Engineer: The target is a conserved protein from Tepidicaulis: MDRFAGSVDRLEALLNRRMAQGRKVGGGDAAGDLAGLRGDKARLEEELNVMKAEVRRLSTMNERASQDITSAVDGIRKILAAG

The starting binder, a minibinder, is: IKKAIKELEKLLKANEKQLPQAEKLLKKPKKFEDEEDGDDKDEVEDLIKKLKKLIKNNKRNIQILYKLIEILKVVEKDPSPETKEEALAALDAL

Here is the predicted structure of the unmutated complex.
């Protein structure tokens, strides 16, 4: 149906496999499994913060471009009317 | 008019470079949607919505810039009063 929805489902399946595999180790490494999960969470949170910063930068550039276009249209209108 | 065309072409190139960056960035937040609790999930959804709006506006700005450059090039080739009046009408249609 939609490539967007299919990509999310695949990522979800991969994450479920990793979580099940970690729990199935059973026995000796509960502390290691917890440390791994905390590391993965910290990494994902850092990636999200980086993405937020990039979205903000692109949004600022986009808004400036829109303002420049509006100013250019006004300037061009005056040049064409005067001459 | 040649000076204005050159400035518009610079702006067009900058906007054309921005579009692939935004589209590539849209693919990344999808993997966070199911991993976080409600507050973080809402942040990811907001980022996706903002990126989609940004891409749409970026594409619209690119289309406007192409039209502006086209209008100015026509006036540059034929600066008659009739052509300038048509160019002004085209600007108002944007």
């Amino acid at each position: 149906m939609d490539r967007f929805a299919g990509s999310v489902d695949r990522l979800e399946a991969l994450l479920n496999r990793r979580m099940a595999q970690g729990r199935k180790v059973g026995g000796g490494d509960a502390a290691g499994d917890l440390a791994g999960l905390r590391g993965d969470k910290a990494r994902l949170e850092e990636e999200l913060n980086v993405m937020k910063a990039e979205v903000r930068r692109l949004s600022t550039m986009n808004e400036r471009a829109s303002q420049d276009i509006t100013s250019a249209v006004d300037g061009i209108r005056k040049i064409l009317a005067a001459g | 008019i040649k000076k204005a065309i050159k400035e518009l072409e610079k702006l067009l190139k900058a906007n054309e470079k921005q579009l692939p960056q935004a589209e590539k960035l849209l693919k990344k937040p999808k993997k966070f949607e199911d991993e976080e609790d409600g507050d973080d999930k809402d942040e990811v959804e907001d980022l996706i919505k903002k990126l989609k709006k940004l891409i749409k506006n970026n594409k619209r700005n690119i289309q406007i810039l192409y039209k502006l450059i086209e209008i100015l090039k026509v006036v540059e080739k034929d600066p008659s009063p009739e052509t300038k009046e048509e160019a002004l009408a085209a600007l108002d249609a944007l």

Analyst: Every structure and every effect on binding discussed here is computed, not measured.

Engineer: Is F32→I + L72→H in the binder an upgrade?

Analyst: No, the prediction is more of a sidegrade. F32, in the binder's first helix, lies against the target's L44, E47 and M51, and the smaller isoleucine keeps only M51. In the second helix, histidine meets the target's I76 as L72 does. The starting binder remains the parent sequence, the best so far, on which each new variant is built.

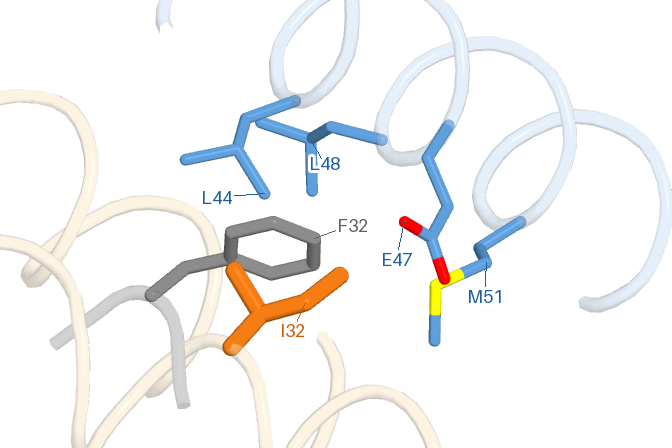
F32→I beside the target's L44, E47, L48 and M51, with the old side chain gray, the new one orange and target residues blue. These views use one predicted model apiece and draw its polar contacts as dashes; some don't hold up in repeat predictions, and the text doesn't count them.

Engineer: Say whether F32→L alone hurts or helps binding.

Analyst: Neither, as modelled. Leucine gives up the ring's packing and just grazes the target's L44 and L48. The ring's contacts seem dispensable here.

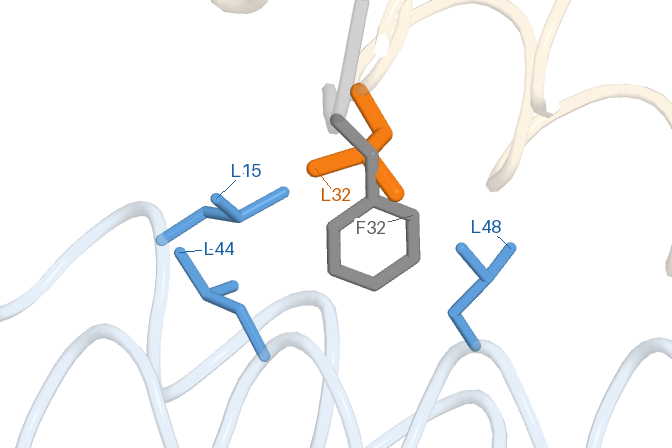
F32→L near the target's L15, L44 and L48, with the old binder laid onto the new pose.

Engineer: Would E35→D + L88→I disrupt binding?

Analyst: No, predicted binding looks undisturbed. The shorter aspartate in the binder's loop loses E35's contact with the target's L15. In the third helix, isoleucine drops the target's R77 but keeps L80 and A81, perhaps enough to preserve that nonpolar patch.

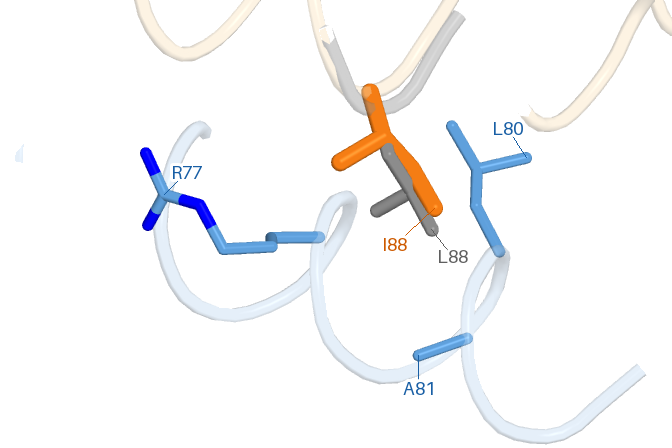
L88→I with the target's R77, L80 and A81.

Engineer: Explain briefly how E35→M + L51→F changes binding.

Analyst: It erodes predicted binding. Methionine finds no lasting contact, while phenylalanine sits on the target's V55 as L51 does. The binder's L25 loses V55, and its N57 loses its hydrogen bond and packing with the target's N62. The bulky ring may unsettle the second helix, though neither replacement appears alone.

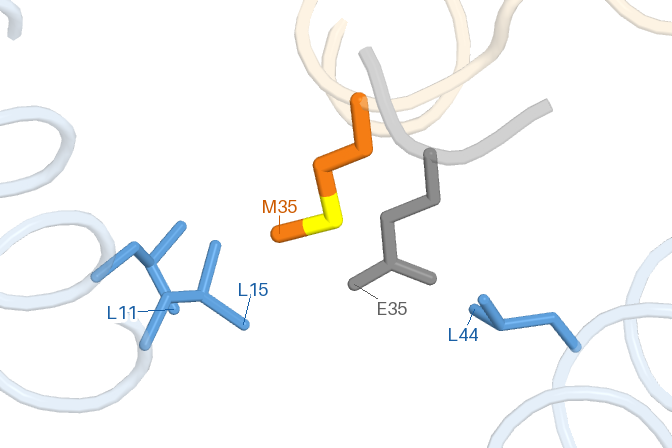
E35→M with the target's L11, L15 and L44.

Engineer: Is binding better after L25→A + K31→N, or not?

Analyst: Not better; the prediction is unchanged. L25 in the first helix covers the target's M51, E54 and V55, whereas alanine only brushes E54 and L58. Binder position 31 makes no stable contact either way. The binder's Q18 picks up the target's M61, which may offset the lost packing.

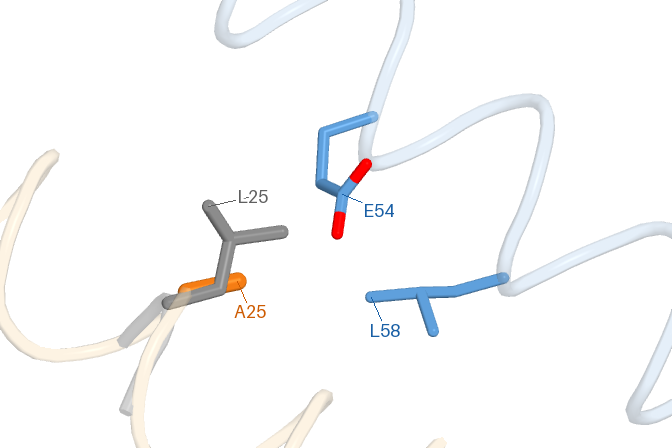
L25→A near the target's E54 and L58, with the old binder laid onto the new pose.

Engineer: Is K50→L an upgrade?

Analyst: No, a predicted sidegrade. Both side chains rest on the target's V55 from the second helix. Lysine's hydrocarbon stem probably already supplies what leucine offers.

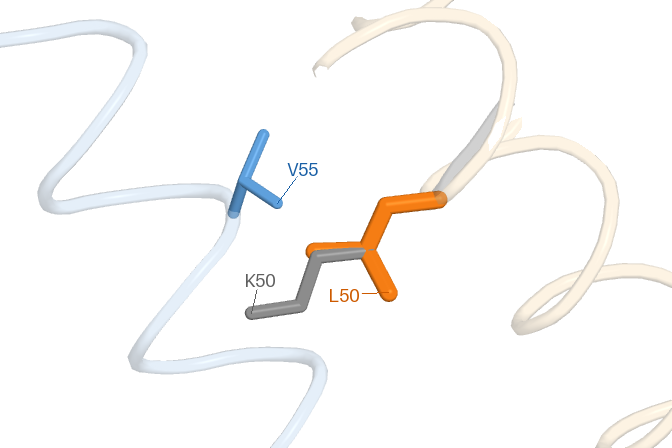
K50→L beside the target's V55, with the old binder laid onto the new pose.

Engineer: Does A22→G + L54→M hurt or help?

Analyst: Neither, by the prediction. Binder position 22 only skims the target's L58 before and after. Methionine keeps L54's packing against the target's L58 and N62, but loses S59 and a backbone hydrogen bond to N62. Another long, nonpolar side chain apparently suffices.

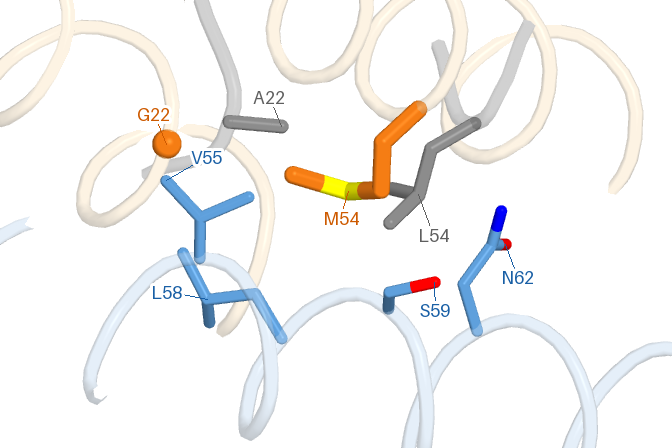
L54→M and A22→G with the target's V55, L58, S59 and N62.

Engineer: Would L8→H + L65→E disrupt binding?

Analyst: Yes, binding is predicted to be disrupted. Histidine, like L8, sits at the fringe of the target's A72 and I76. Glutamate still meets the target's I69, but puts a charge against a hydrocarbon side chain that L65 suits well. Contacts also shift elsewhere, with the binder's L11 leaving the target's D68. Shielding that charge from water is a plausible cost, though the histidine may contribute.

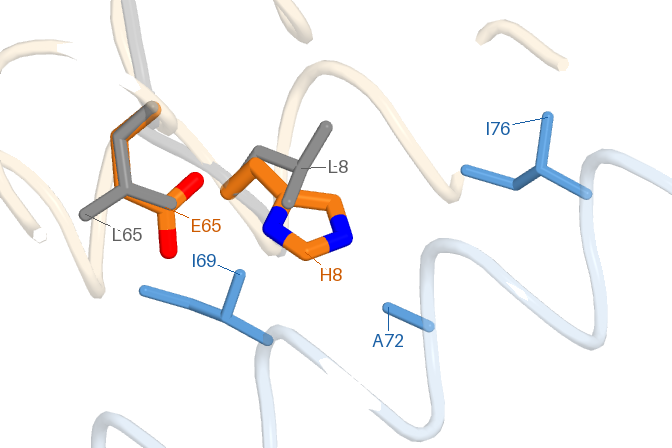
L8→H and L65→E near the target's I69, A72 and I76, with the old binder laid onto the new pose.

Engineer: What does N61→Q + L68→N do?

Analyst: It weakens modelled binding. Glutamine stays on the target's I69 but trades N61's hydrogen bond to the target's S66 for one to the backbone of N62. The polar asparagine hardly reaches the target's V73, which L68 covers. The binder's N57 also loses its hydrogen bonds to N62 and S66. Either the lost nonpolar cover or the disturbed polar network could be responsible.

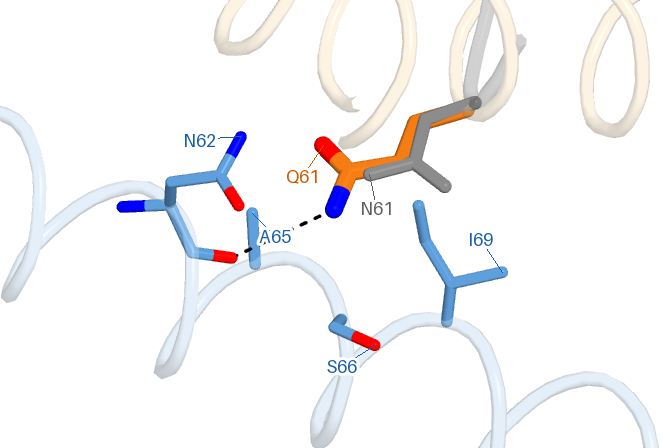
N61→Q with the target's N62, A65, S66 and I69, the old binder laid onto the new pose.

Engineer: Is binding better after F32→L + E35→D?

Analyst: Not better; it is computed to be about the same. Of F32's partners, leucine retains only the target's M51, and aspartate again loses the target's L15. These contacts appear to contribute little in this parent sequence.

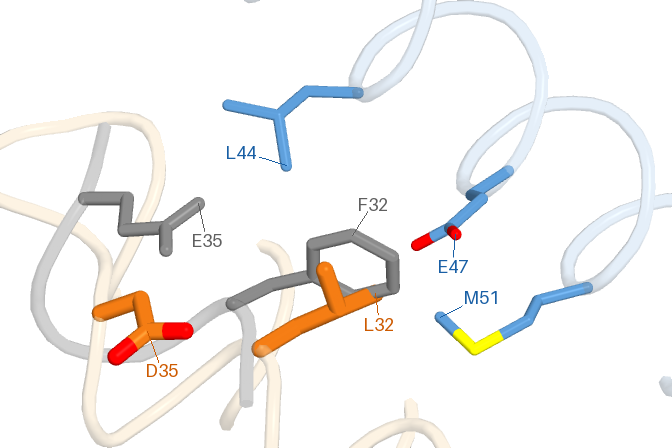
F32→L and E35→D near the target's L44, E47 and M51, with the old binder laid onto the new pose.

Engineer: Is I1→L + L11→I an upgrade?

Analyst: No, another sidegrade in the prediction. The binder's first residue loses a faint touch on the target's L80, and isoleucine at 11 loosens leucine's contact with the target's D68. Both contacts seem peripheral.

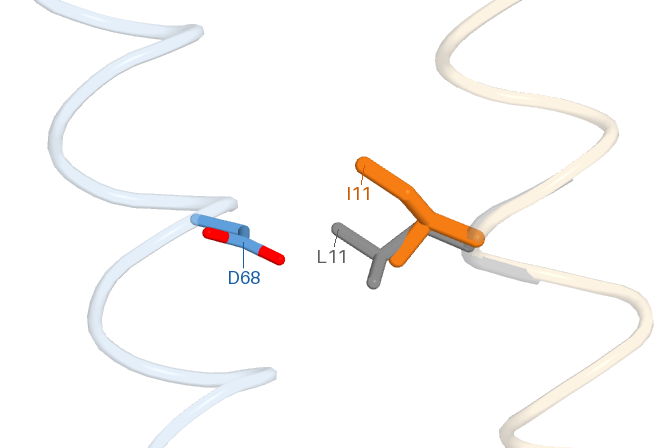
L11→I beside the target's D68, with the old binder laid onto the new pose.

Engineer: Say whether E35→F + D40→V hurts or helps.

Analyst: It helps predicted binding, and this variant becomes the parent sequence. In the binder's loop, D40 sits close to the target's E45, a like charge. Valine removes that repulsion and lightly touches the target's L48. Phenylalanine leans on the target's L44, where E35 meets L15, and the binder's F32 gains L48. Nonpolar side chains likely suit this leucine-rich surface better than acids, though the credit can't be divided.

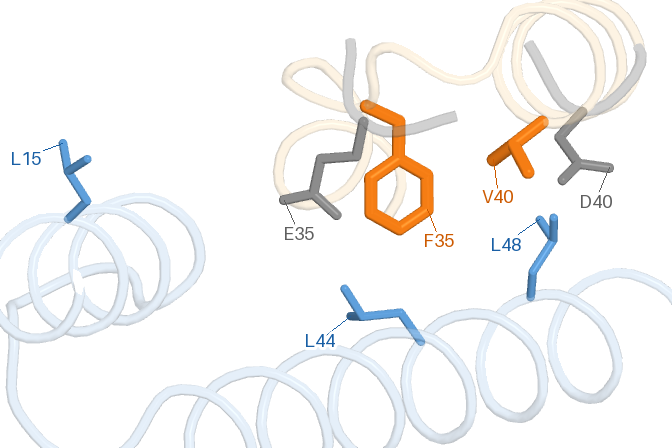
E35→F and D40→V with the target's L15, L44 and L48.

Engineer: Would L25→S + P29→V disrupt binding?

Analyst: No, it enhances predicted binding, and both replacements enter the parent sequence. Serine gives up L25's packing on the target's E54 and V55, only brushing E54 and L58. Valine meets the target's M51 as proline does. The binder's Q18 and K50 gain the target's M61 and V55, while its K28, K31 and F32 lose contacts, including a salt bridge. The contacts don't clearly explain the gain. Removing proline may relax the first helix, since valine restores a backbone hydrogen-bond donor.

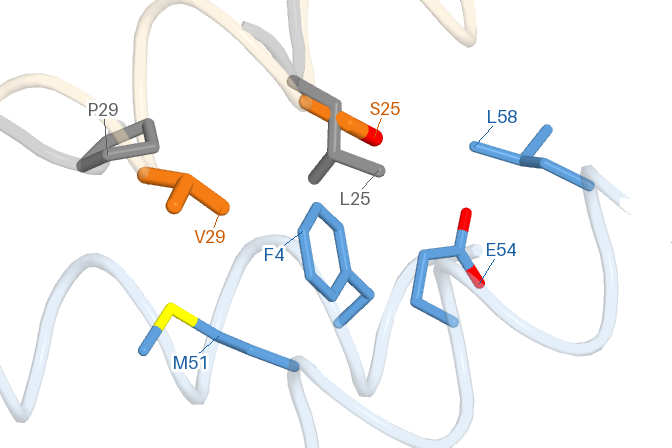
L25→S and P29→V near the target's F4, M51, E54 and L58, with the old binder laid onto the new pose.

Engineer: Explain briefly how N61→H changes binding.

Analyst: It leaves modelled binding as is. Histidine gives up the hydrogen bond to the target's S66 but spreads across N62, A65, S66 and I69. Broader packing seems to compensate.

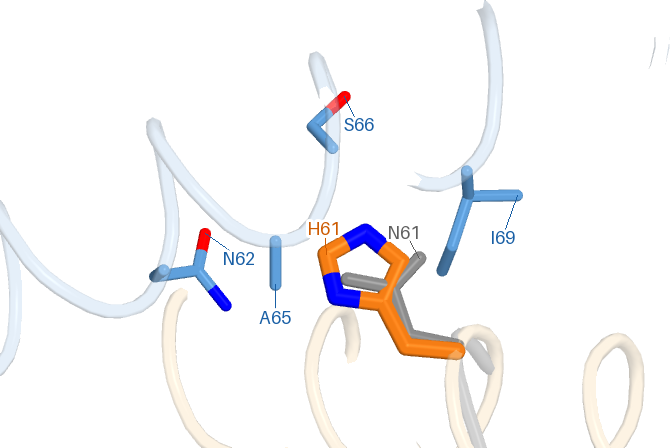
N61→H with the target's N62, A65, S66 and I69.

Engineer: Is binding better after F32→L on this parent sequence, or not?

Analyst: Better, yes, in the prediction, and it is carried forward. F32 lies on the target's M51, but leucine settles against V8, L11 and E12, near the start of the target chain. The binder's K28 gains the target's A5 and a salt bridge to D9, and its V29 gains the target's F4. Some contacts go, including that of the binder's F35 with the target's L44. The same replacement is neutral in the starting binder, so its value probably depends on the changes around it, which may let the first helix engage this other target helix.

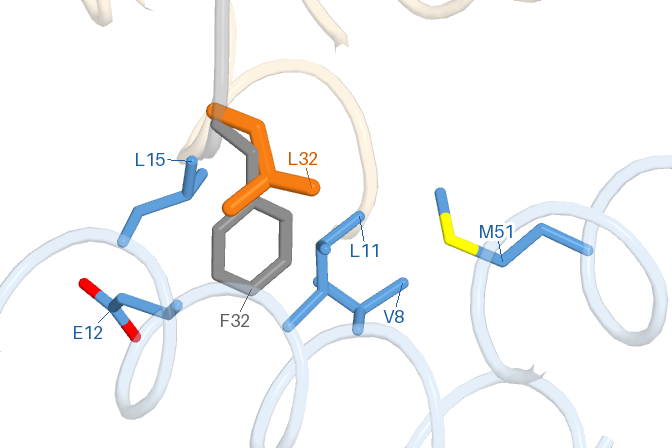
F32→L with the target's V8, L11, E12, L15 and M51, the old binder laid onto the new pose.

Engineer: Is L11→M + N61→H an upgrade?

Analyst: No, it is predicted to be a sidegrade. Methionine keeps the binder's contact with the target's D68. Histidine again swaps a hydrogen bond for wider packing, and the binder's N57 loses its own bond to the target's S66. The parent sequence stays.

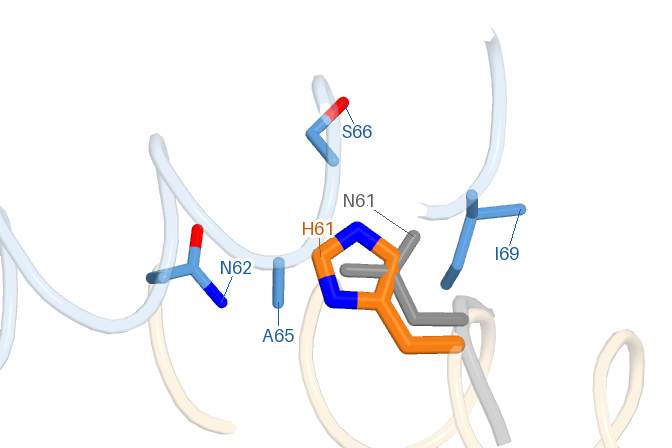
N61→H, in the variant with L11→M, beside the target's N62, A65, S66 and I69.

Engineer: Does N61→H + K84→L hurt or help?

Analyst: Neither, as computed. Histidine behaves as before. In the third helix, leucine settles on the target's L80 and G83, which K84 only grazes. Extra contact at the very end of the target seems to add little.

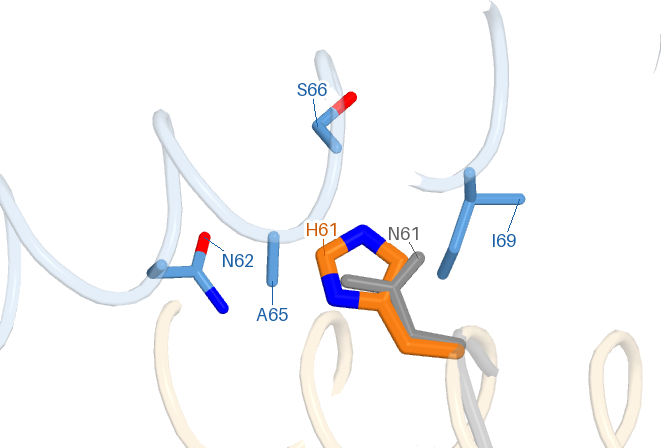
N61→H, in the variant with K84→L, beside the target's N62, A65, S66 and I69.

Engineer: Would N61→H alone disrupt binding now?

Analyst: No, binding looks undisturbed in the model. Histidine makes the same trade, and the binder's N57 loses its bond to the target's S66 and its packing on N62. The binder's Q21 gains a hydrogen bond to the target's R57, and its L54 regains N62. The paired variants show these same shifts, so histidine likely drives them.

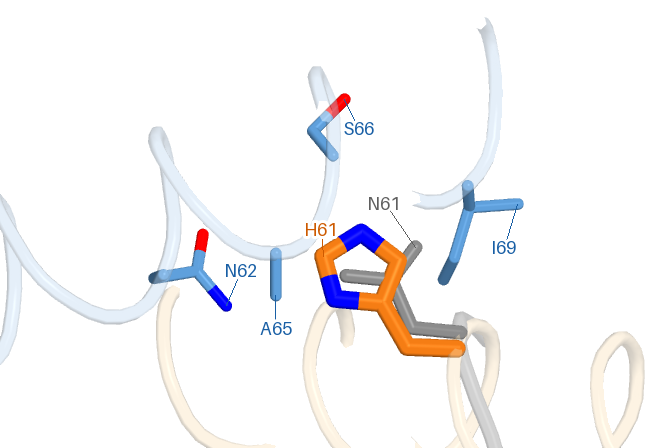
N61→H alone with the target's N62, A65, S66 and I69.

Engineer: Which design is best overall?

Analyst: The one carrying L25→S + P29→V + F32→L + E35→F + D40→V. It is predicted to bind far better than the starting binder, with a confidently modelled interface. Its sequence is: IKKAIKELEKLLKANEKQLPQAEKSLKKVKKLEDFEDGDVKDEVEDLIKKLKKLIKNNKRNIQILYKLIEILKVVEKDPSPETKEEALAALDAL

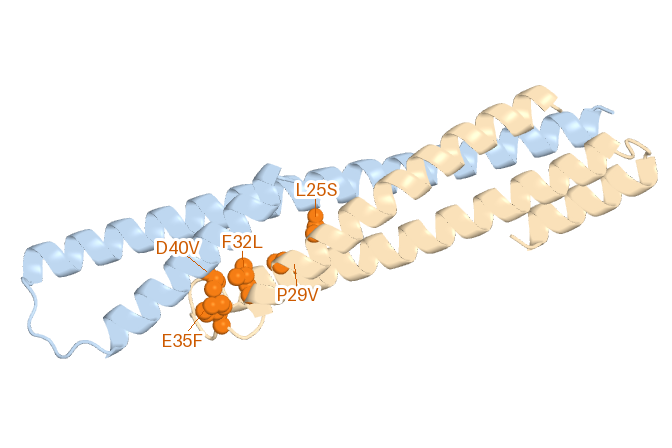
The whole final complex, with the target pale blue, the binder pale orange and side chains that differ from the start as orange spheres.

Engineer: What does this target want from a binder?

Analyst: The predictions favor a long nonpolar stripe. The binder's L47, L51, L54, L65, L68, L72 and V75 follow the target from M51 through V55, L58, I69, V73 and I76 to L80, with L88 and L91 covering the far end. Midway, the binder's N57 hydrogen-bonds to the target's N62 and S66, and position 61 accepts asparagine or histidine.

They also favor reaching the target's first helix with nonpolar side chains. In the final model, the binder's V29 meets the target's F4, its L32 meets V8 and L11, its F35 meets L15 and M19, and its V40 sits among L15, L44 and L48. Binder position 25 can be small. Salt bridges line the edges, from the binder's K28, D37, D39, E43 and D92 to the target's D9, R18, K52 and R77.

The features to avoid are inferred from paired replacements: an acid near the target's E45, proline at binder position 29, a bulky ring at 51, and charged or polar side chains at 65 and 68, facing the target's I69 and V73.